# Substitutions in a nanobody modelled against a Panagrolaimus PNT domain protein

The target is a PNT domain-containing protein from the nematode Panagrolaimus, and the sequence used may represent a single domain of it.

Target sequence: MNSTQLKPIPNNEKVDLARFRVKEPQEWVMDDVLAWMLDVARRNQVPVENINMHKFATCNGPRLLLMNEQAFLERDPVYGTMLFTEFRKLVGGE

The binder is a nanobody (VHH) of 113 residues, numbered sequentially rather than by an antibody scheme.

Starting design: EVQLVESGGGVVQPGGSLRLSCVASRIDISNLFMAWYRQTPGNQRDWLATIFTARIRAYADSVKGRFTVSRDNAKNTVYLQMNSLRPEDTALYYCRDMNNDYWGQGTLVTVSS

This is the structural model for those sequences.
Amino acid sequence: MNSTQLKPIPNNEKVDLARFRVKEPQEWVMDDVLAWMLDVARRNQVPVENINMHKFATCNGPRLLLMNEQAFLERDPVYGTMLFTEFRKLVGGE
Amino acid sequence: EVQLVESGGGVVQPGGSLRLSCVASRIDISNLFMAWYRQTPGNQRDWLATIFTARIRAYADSVKGRFTVSRDNAKNTVYLQMNSLRPEDTALYYCRDMNNDYWGQGTLVTVSS
């Protein structure tokens, strides 16, 4: 019988999204990139399970800053352009 | 061969709680994105929750606030804590390795008054 008891985890969506907003993309670690991707999905009404987030698991902010649109599309052919466009807007200060 | 084995399903009254487990073998899940889905007869599998890292989790609106996904990497196990269960939560619950697209066999949850 599986009797291991885990504490309920609070809804961490709010906290995780706030972390990336107070950091420059150059300082983003993997968790910040993932939180940003969740925010993009939510704002664009994309079901989170449809985005290939696991293909960005090795990307931190500095890596993302070096990636062109092709690199985004190679990881997610369906939503790569959306993610790239959103990242360019954020980096460009818009 | 990689296996994901769910357990912890059963019969529970509305308002009750259950904790599901998904034990992985022959694959280390510590760096994998692991998810829970459920399915009722004649329908597609519905996404419920994904754990990406220790701090990053996502939930479908239908279960947010009631279900919690977690993992114990030392035990190579993912959990789904289900609280405030409703009859509409009755389903076969599946664990999925999203990186490699492996699925478990499912564990049945019945919420019945």

The site is mostly helical, combining the target's nonpolar Leu34, Leu38, Val48, Met53 and Ala57 with His54 and the charged Asp31, Glu49 and Arg19. All structures and binding changes described here are computed predictions, not measurements.

In the starting design, binder Phe33 (CDR1) lies against target Leu34, Met53, His54 and Ala57, and binder Phe52 (CDR2) against Leu38 and Met53. Also in CDR2, Thr53, Arg55 and Ile56 gather around target Asp31, Thr53 forming a hydrogen bond and Arg55 a salt bridge, although Arg55 is also near the like charge of target Arg19. Binder Asn99 (CDR3) meets target His54, and framework Trp47 meets target Val48 and Glu49.

Each mutant is compared with the parent sequence, the best design up to that point. Substitutions are all in the binder and are discarded unless described as retained.

## N99H

The CDR3 substitution N99H is predicted to boost binding and is retained. Histidine contacts target His54 as asparagine does, but offers it an aromatic ring. The pose also shifts: binder Ile56 gains target Leu34, while binder Trp47 loses Val48 and binder Arg55 loses its salt bridge to Asp31. The gain may therefore reflect the repositioning as much as the new ring.

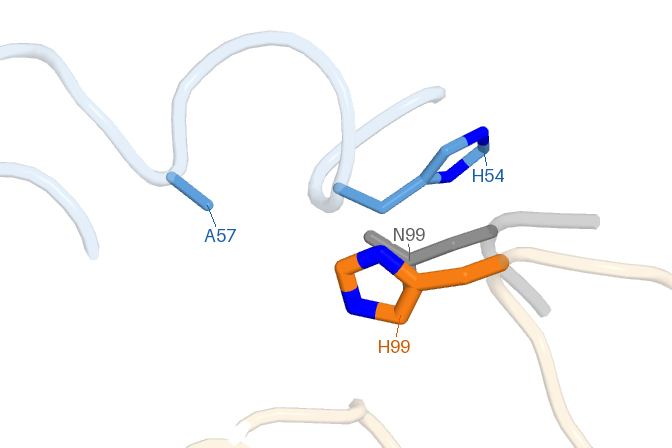
N99H beside target His54 and Ala57, with the old side chain in gray, the new one in orange and target residues in blue. Here and below, any dashes link polar atoms that lie close in one sampled model; a bond that most other predictions lack is treated as absent in the text.

## L32H and R55L

Together, L32H in CDR1 and R55L in CDR2 are predicted to be advantageous, and both enter the parent sequence. Neither residue at position 32 has a steady target contact. Binder Arg55 only grazes target Glu13, Asp16 and Asp31, whereas leucine rests against Asp31 in a shifted pose. Exchanging a loosely engaged charge for nonpolar contact is a plausible benefit, but the two substitutions are not separated.

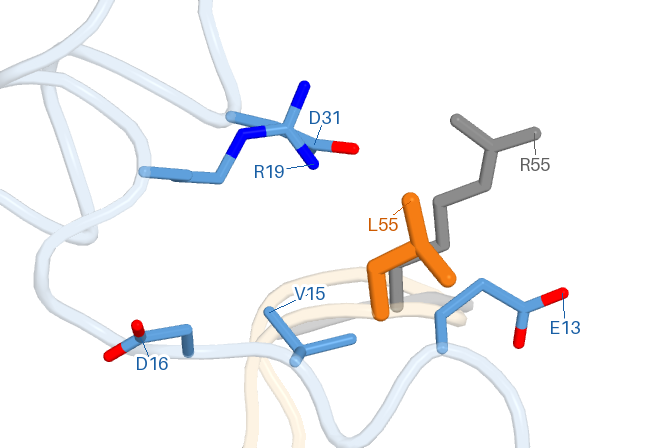
R55L with target Glu13, Val15, Asp16, Arg19 and Asp31.

## H99N

Reverting through H99N is predicted to diminish binding sharply. The pose moves, and the contact of binder His99 with target His54 dwindles to a marginal one with asparagine. In this background the smaller amide appears less able to keep CDR3 against the target.

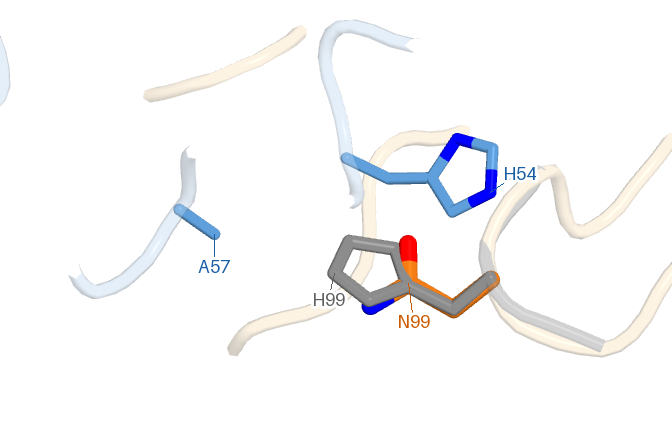
H99N with target His54 and Ala57.

## F52Y and L55P

The CDR2 pair F52Y and L55P is predicted to be severely damaging. In the parent sequence, binder Phe52 covers target Leu38 and Met53, and binder Leu55 meets Asp31; the mutant cannot be placed reliably. Tyrosine adds a hydroxyl, while proline restricts the backbone and removes an amide hydrogen. This mutant alone cannot show which matters.

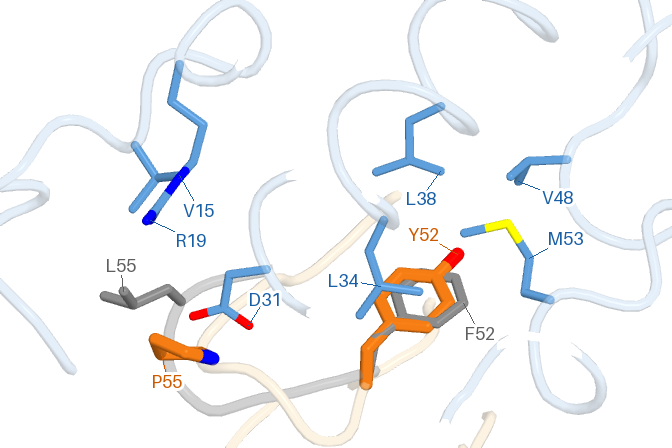
F52Y and L55P, laid onto the parent's pose, with target residues including Asp31, Leu34, Leu38 and Met53.

## F33I and I56R

A large predicted loss of binding follows F33I with I56R. No dependable pose is obtained. Isoleucine removes the ring that spans target Leu34, Met53, His54 and Ala57, and arginine puts a long, charged side chain where binder Ile56 meets Asp31 and Leu34. Either could disrupt the nonpolar contact around Leu34.

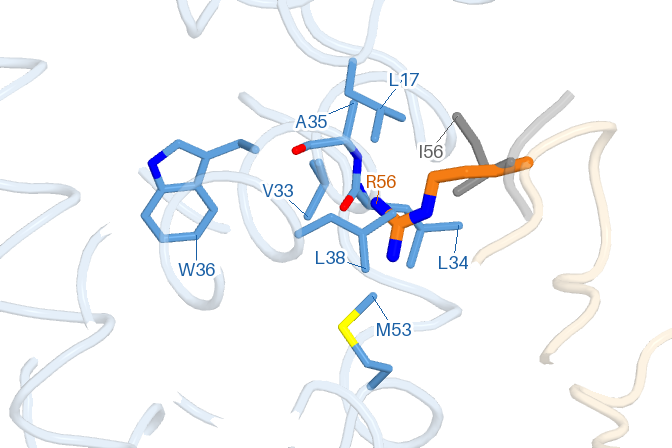
I56R, laid onto the parent's pose, with target residues including Leu34, Ala35, Leu38 and Met53.

## I56L

I56L is predicted to diminish binding. Leucine keeps target Leu34 but trades Asp31 for Leu38, and neighbouring binder Leu55 also loses Asp31. Because the two isomers differ in branching, the result suggests that isoleucine's shape helps seat this part of CDR2 against Asp31.

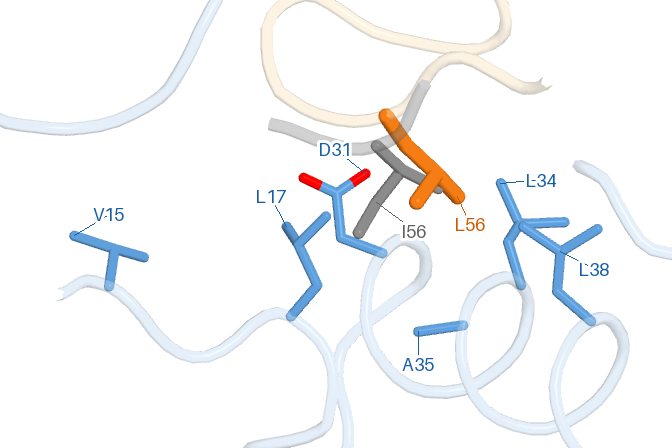
I56L with target residues including Asp31, Leu34, Ala35 and Leu38.

## F52L and L55V

Combining F52L with L55V is predicted to be highly damaging. Both side chains stay nonpolar but shrink, and the mutant's placement is uncertain. Leucine may cover target Leu38 and Met53 less well than phenylalanine, and valine may fall short of Asp31, though their separate effects are unknown.

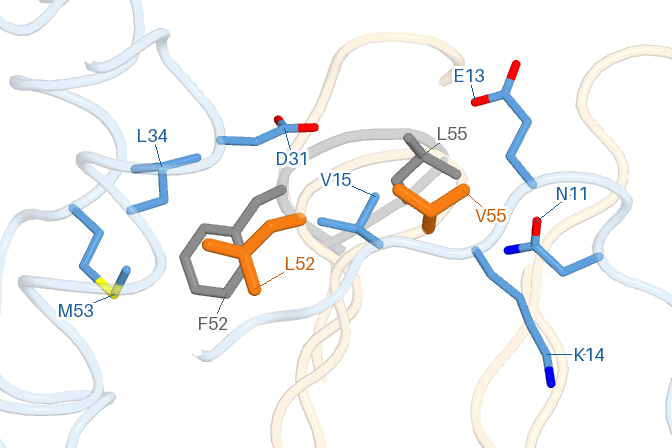
F52L and L55V with target residues including Val15, Asp31, Leu34 and Met53.

## L55T

On its own, L55T is predicted to diminish binding greatly. Threonine replaces leucine's packing against target Asp31 with a hydrogen bond and touches target Val15, while binder Ile56 loses Leu34. The new polar bond apparently fails to compensate for the lost packing.

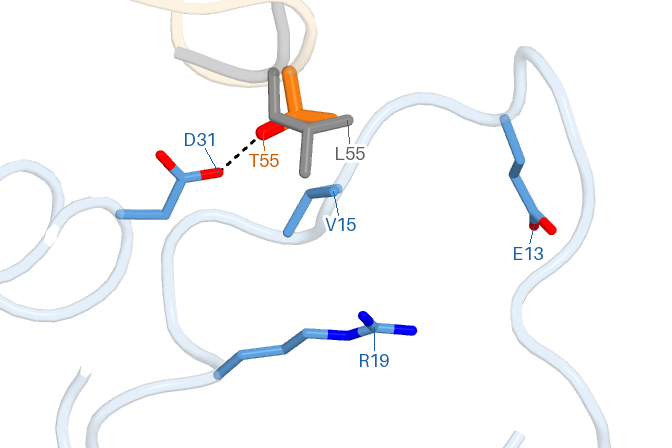
L55T with target Glu13, Val15, Arg19 and Asp31.

## F33L

F33L is predicted to be strongly damaging. The parent's contacts from binder Phe33 to target Leu34, Met53, His54 and Ala57 give way to an unresolved binding arrangement. Leucine is also hydrophobic, so the loss points to a need for the ring's size or flat shape.

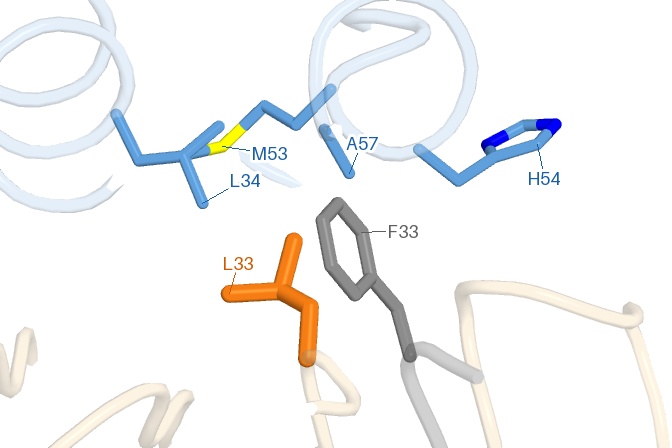
F33L with target Leu34, Met53, His54 and Ala57.

## F33V

Predicted binding falls steeply with F33V. No reliable complex emerges. Valine is short and branches close to the backbone, and it probably cannot span the surface from target Leu34 to His54 that phenylalanine covers.

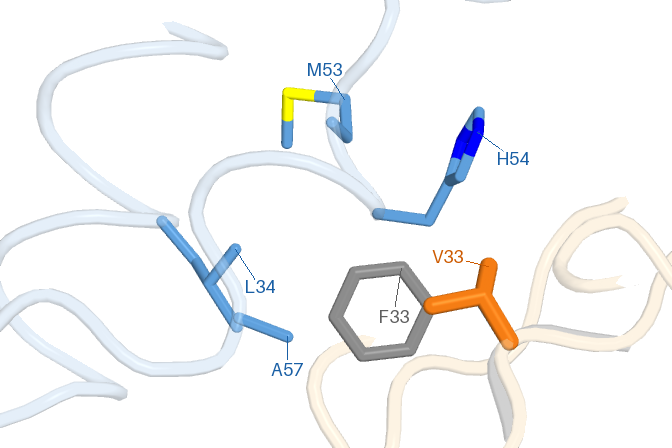
F33V, laid onto the parent's pose, with target Leu34, Met53, His54 and Ala57.

## F52Y

Alone, F52Y is predicted to be advantageous, and it joins the parent sequence. Tyrosine preserves the ring's contacts with target Leu38 and Met53. No new hydrogen bond is seen, so the contacts do not explain the gain. The result does implicate proline, or its combination with tyrosine, in the earlier loss with F52Y and L55P.

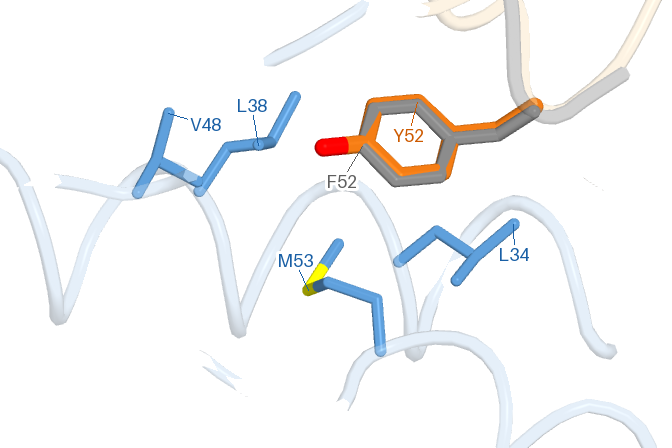
F52Y with target Leu34, Leu38, Val48 and Met53.

## Y59W

The CDR2 substitution Y59W is predicted to diminish binding drastically. Binder Tyr59 only brushes target Asn11, yet the tryptophan mutant has no trustworthy pose. So slight a contact does not account for the loss; the larger indole may instead disturb the binder's own structure near CDR2.

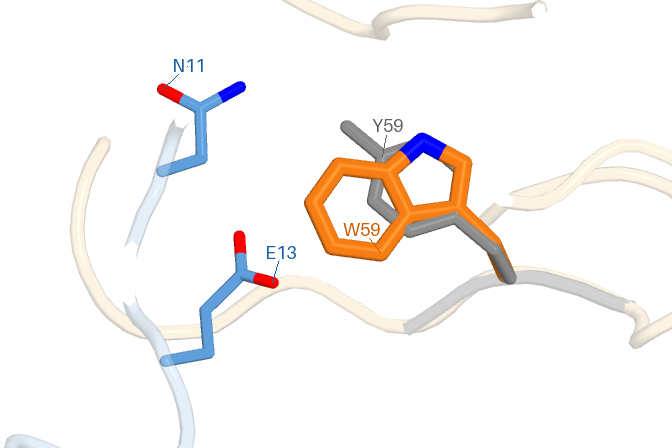
Y59W, laid onto the parent's pose, with target Asn11 and Glu13.

## I56F

I56F is predicted to be very damaging. Binder Ile56 fits against target Asp31 and Leu34, whereas the phenylalanine mutant cannot be positioned with confidence. Taken with I56L, this suggests that the position needs a particular compact shape more than additional hydrophobic surface.

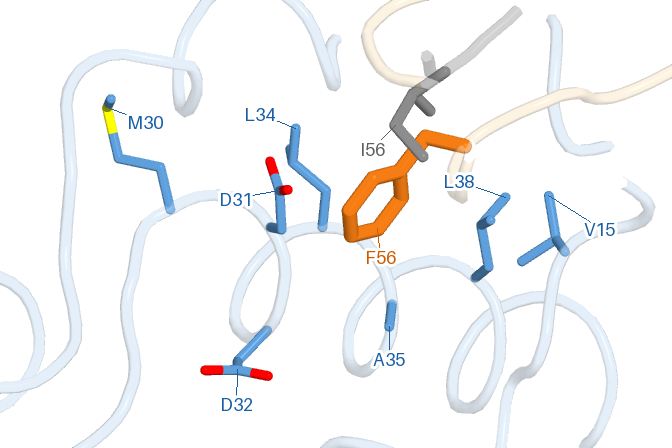
I56F with target residues including Met30, Asp31, Leu34 and Leu38.

## H99N in the Tyr52 background

With binder Tyr52 in place, H99N is predicted to boost binding and is retained. Asparagine now maintains the contact with target His54, the pose shifts, and binder Phe33 loses Ala57. This mutant differs from the earlier, strongly disfavoured H99N mutant only at position 52. The preference at position 99 thus depends on context, perhaps because tyrosine supports a pose in which asparagine reaches His54.

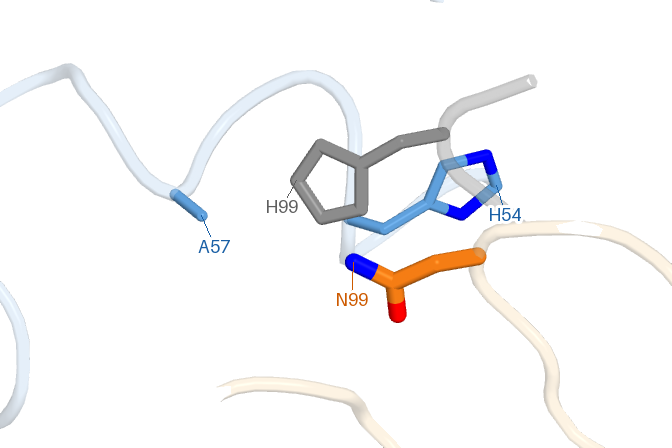
H99N in the Tyr52 background, with target His54 and Ala57.

## L55K

L55K is predicted to diminish binding substantially. Lysine gives up leucine's contact with target Asp31 and lies near target Arg19, another positive charge. The pose shifts, and binder Asn99 loses His54. Repulsion is a likely contributor, and the nearby acidic residues provide no salt bridge to offset it.

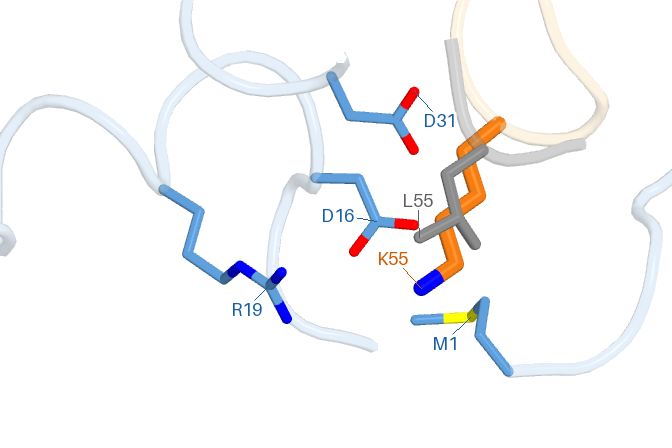
L55K with target Met1, Asp16, Arg19 and Asp31.

## F33Y and Y59N

The mutant carrying F33Y and Y59N is predicted to be severely damaging. Its binding mode is undetermined. Tyrosine adds a hydroxyl where binder Phe33 meets target Leu34, Met53 and His54, while asparagine removes the ring of binder Tyr59, which now lightly touches target Glu13. Burying the hydroxyl or losing the ring could each be costly.

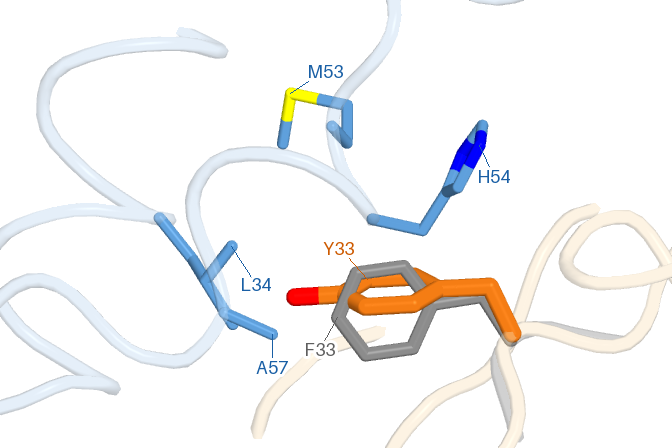
F33Y, laid onto the parent's pose, with target Leu34, Met53, His54 and Ala57.

## L55G and Y59W

L55G together with Y59W is predicted to diminish binding sharply. The model finds no convincing placement. Glycine removes the side chain that meets target Asp31 and may loosen the loop, while tryptophan replaces a tyrosine that skims target Glu13. Since Y59W alone is already strongly disfavoured in an earlier parent, glycine's share is unclear.

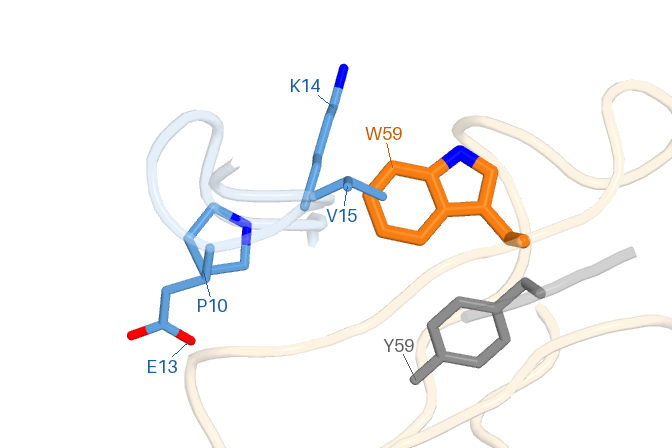
Y59W with target Pro10, Glu13, Lys14 and Val15.

## F33M

F33M is predicted to be highly damaging. Methionine nevertheless keeps target Leu34, Met53 and His54 and also reaches Ala57, so lost contacts do not explain the outcome. A flexible chain may touch the same residues without filling the space as well as a rigid phenyl ring.

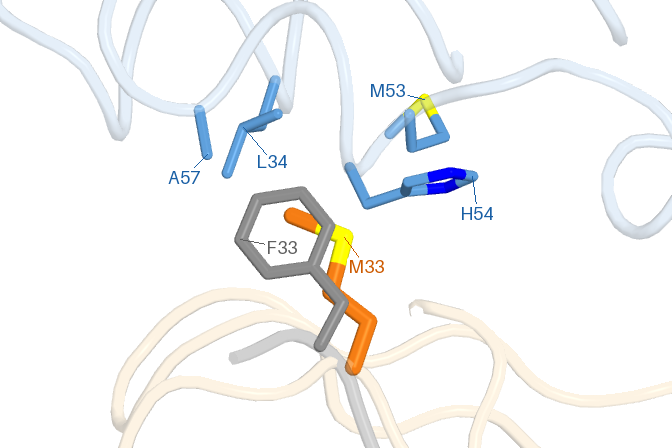
F33M with target Leu34, Met53, His54 and Ala57.

## F33W and Y59W

Pairing F33W with Y59W is predicted to diminish binding greatly. The complex is again poorly defined. An indole at position 33 may crowd target Leu34, Met53 and His54, but the mutant also carries the disfavoured tryptophan in place of binder Tyr59, near target Glu13. The effect of F33W itself remains unresolved.

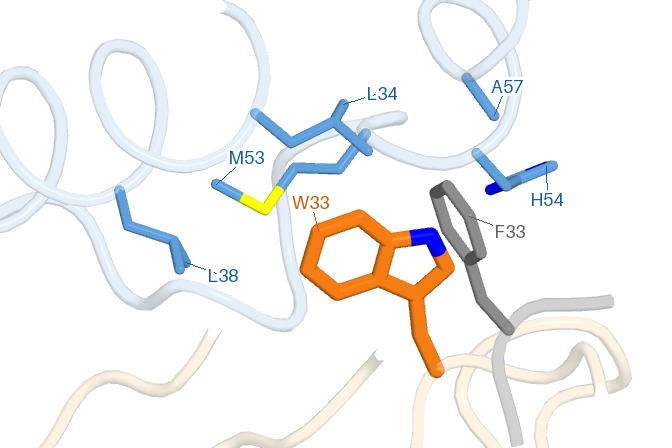
F33W with target Leu34, Leu38, Met53, His54 and Ala57.

## Final design

The best design is the H99N mutant in the Tyr52 background. It differs from the start by L32H, F52Y and R55L, has a confidently modelled interface and is predicted to bind far better.

Final sequence: EVQLVESGGGVVQPGGSLRLSCVASRIDISNHFMAWYRQTPGNQRDWLATIYTALIRAYADSVKGRFTVSRDNAKNTVYLQMNSLRPEDTALYYCRDMNNDYWGQGTLVTVSS

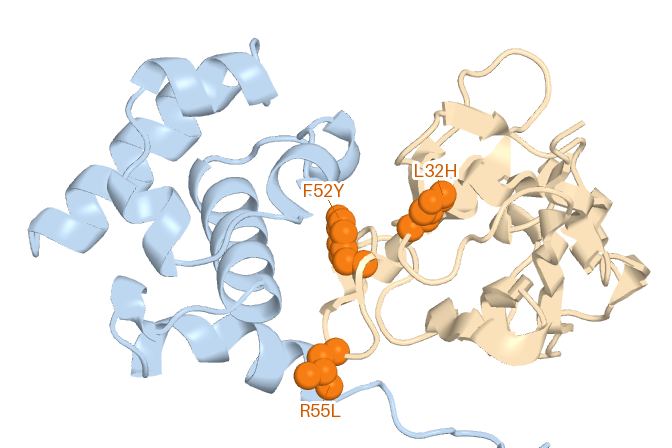
The final complex, with the target in pale blue, the binder in pale orange and side chains that differ from the start as orange spheres.

## What the predictions favour at this site

The predictions favour aromatic rings over the target's nonpolar helical surface. Binder Phe33 covers target Leu34, Met53 and His54, and leucine, valine and methionine are each much poorer there. Binder Tyr52 covers target Leu38 and Met53 and is preferred to phenylalanine. Binder Ala58 on target Leu38 and Trp47 on target Val48 and Glu49 extend the interface, though neither is varied.

Around target Asp31, the favoured arrangement is a hydrogen bond from binder Thr53, also not varied, alongside aliphatic packing from Leu55 and Ile56. Leucine is preferred to threonine or lysine at position 55, where a positive charge can approach target Arg19. Isoleucine at position 56, which in the final design reaches target Asp16, Asp31 and Leu34, is preferred to leucine or phenylalanine.

Binder position 99 is best filled by a side chain that stays against target His54, asparagine when Tyr52 is present and histidine when Phe52 is. Tryptophan at position 59 is best avoided despite that position's marginal contact. Overall, the predictions favour closely fitting side chains, and an added hydrogen bond or contact does not by itself make a better design.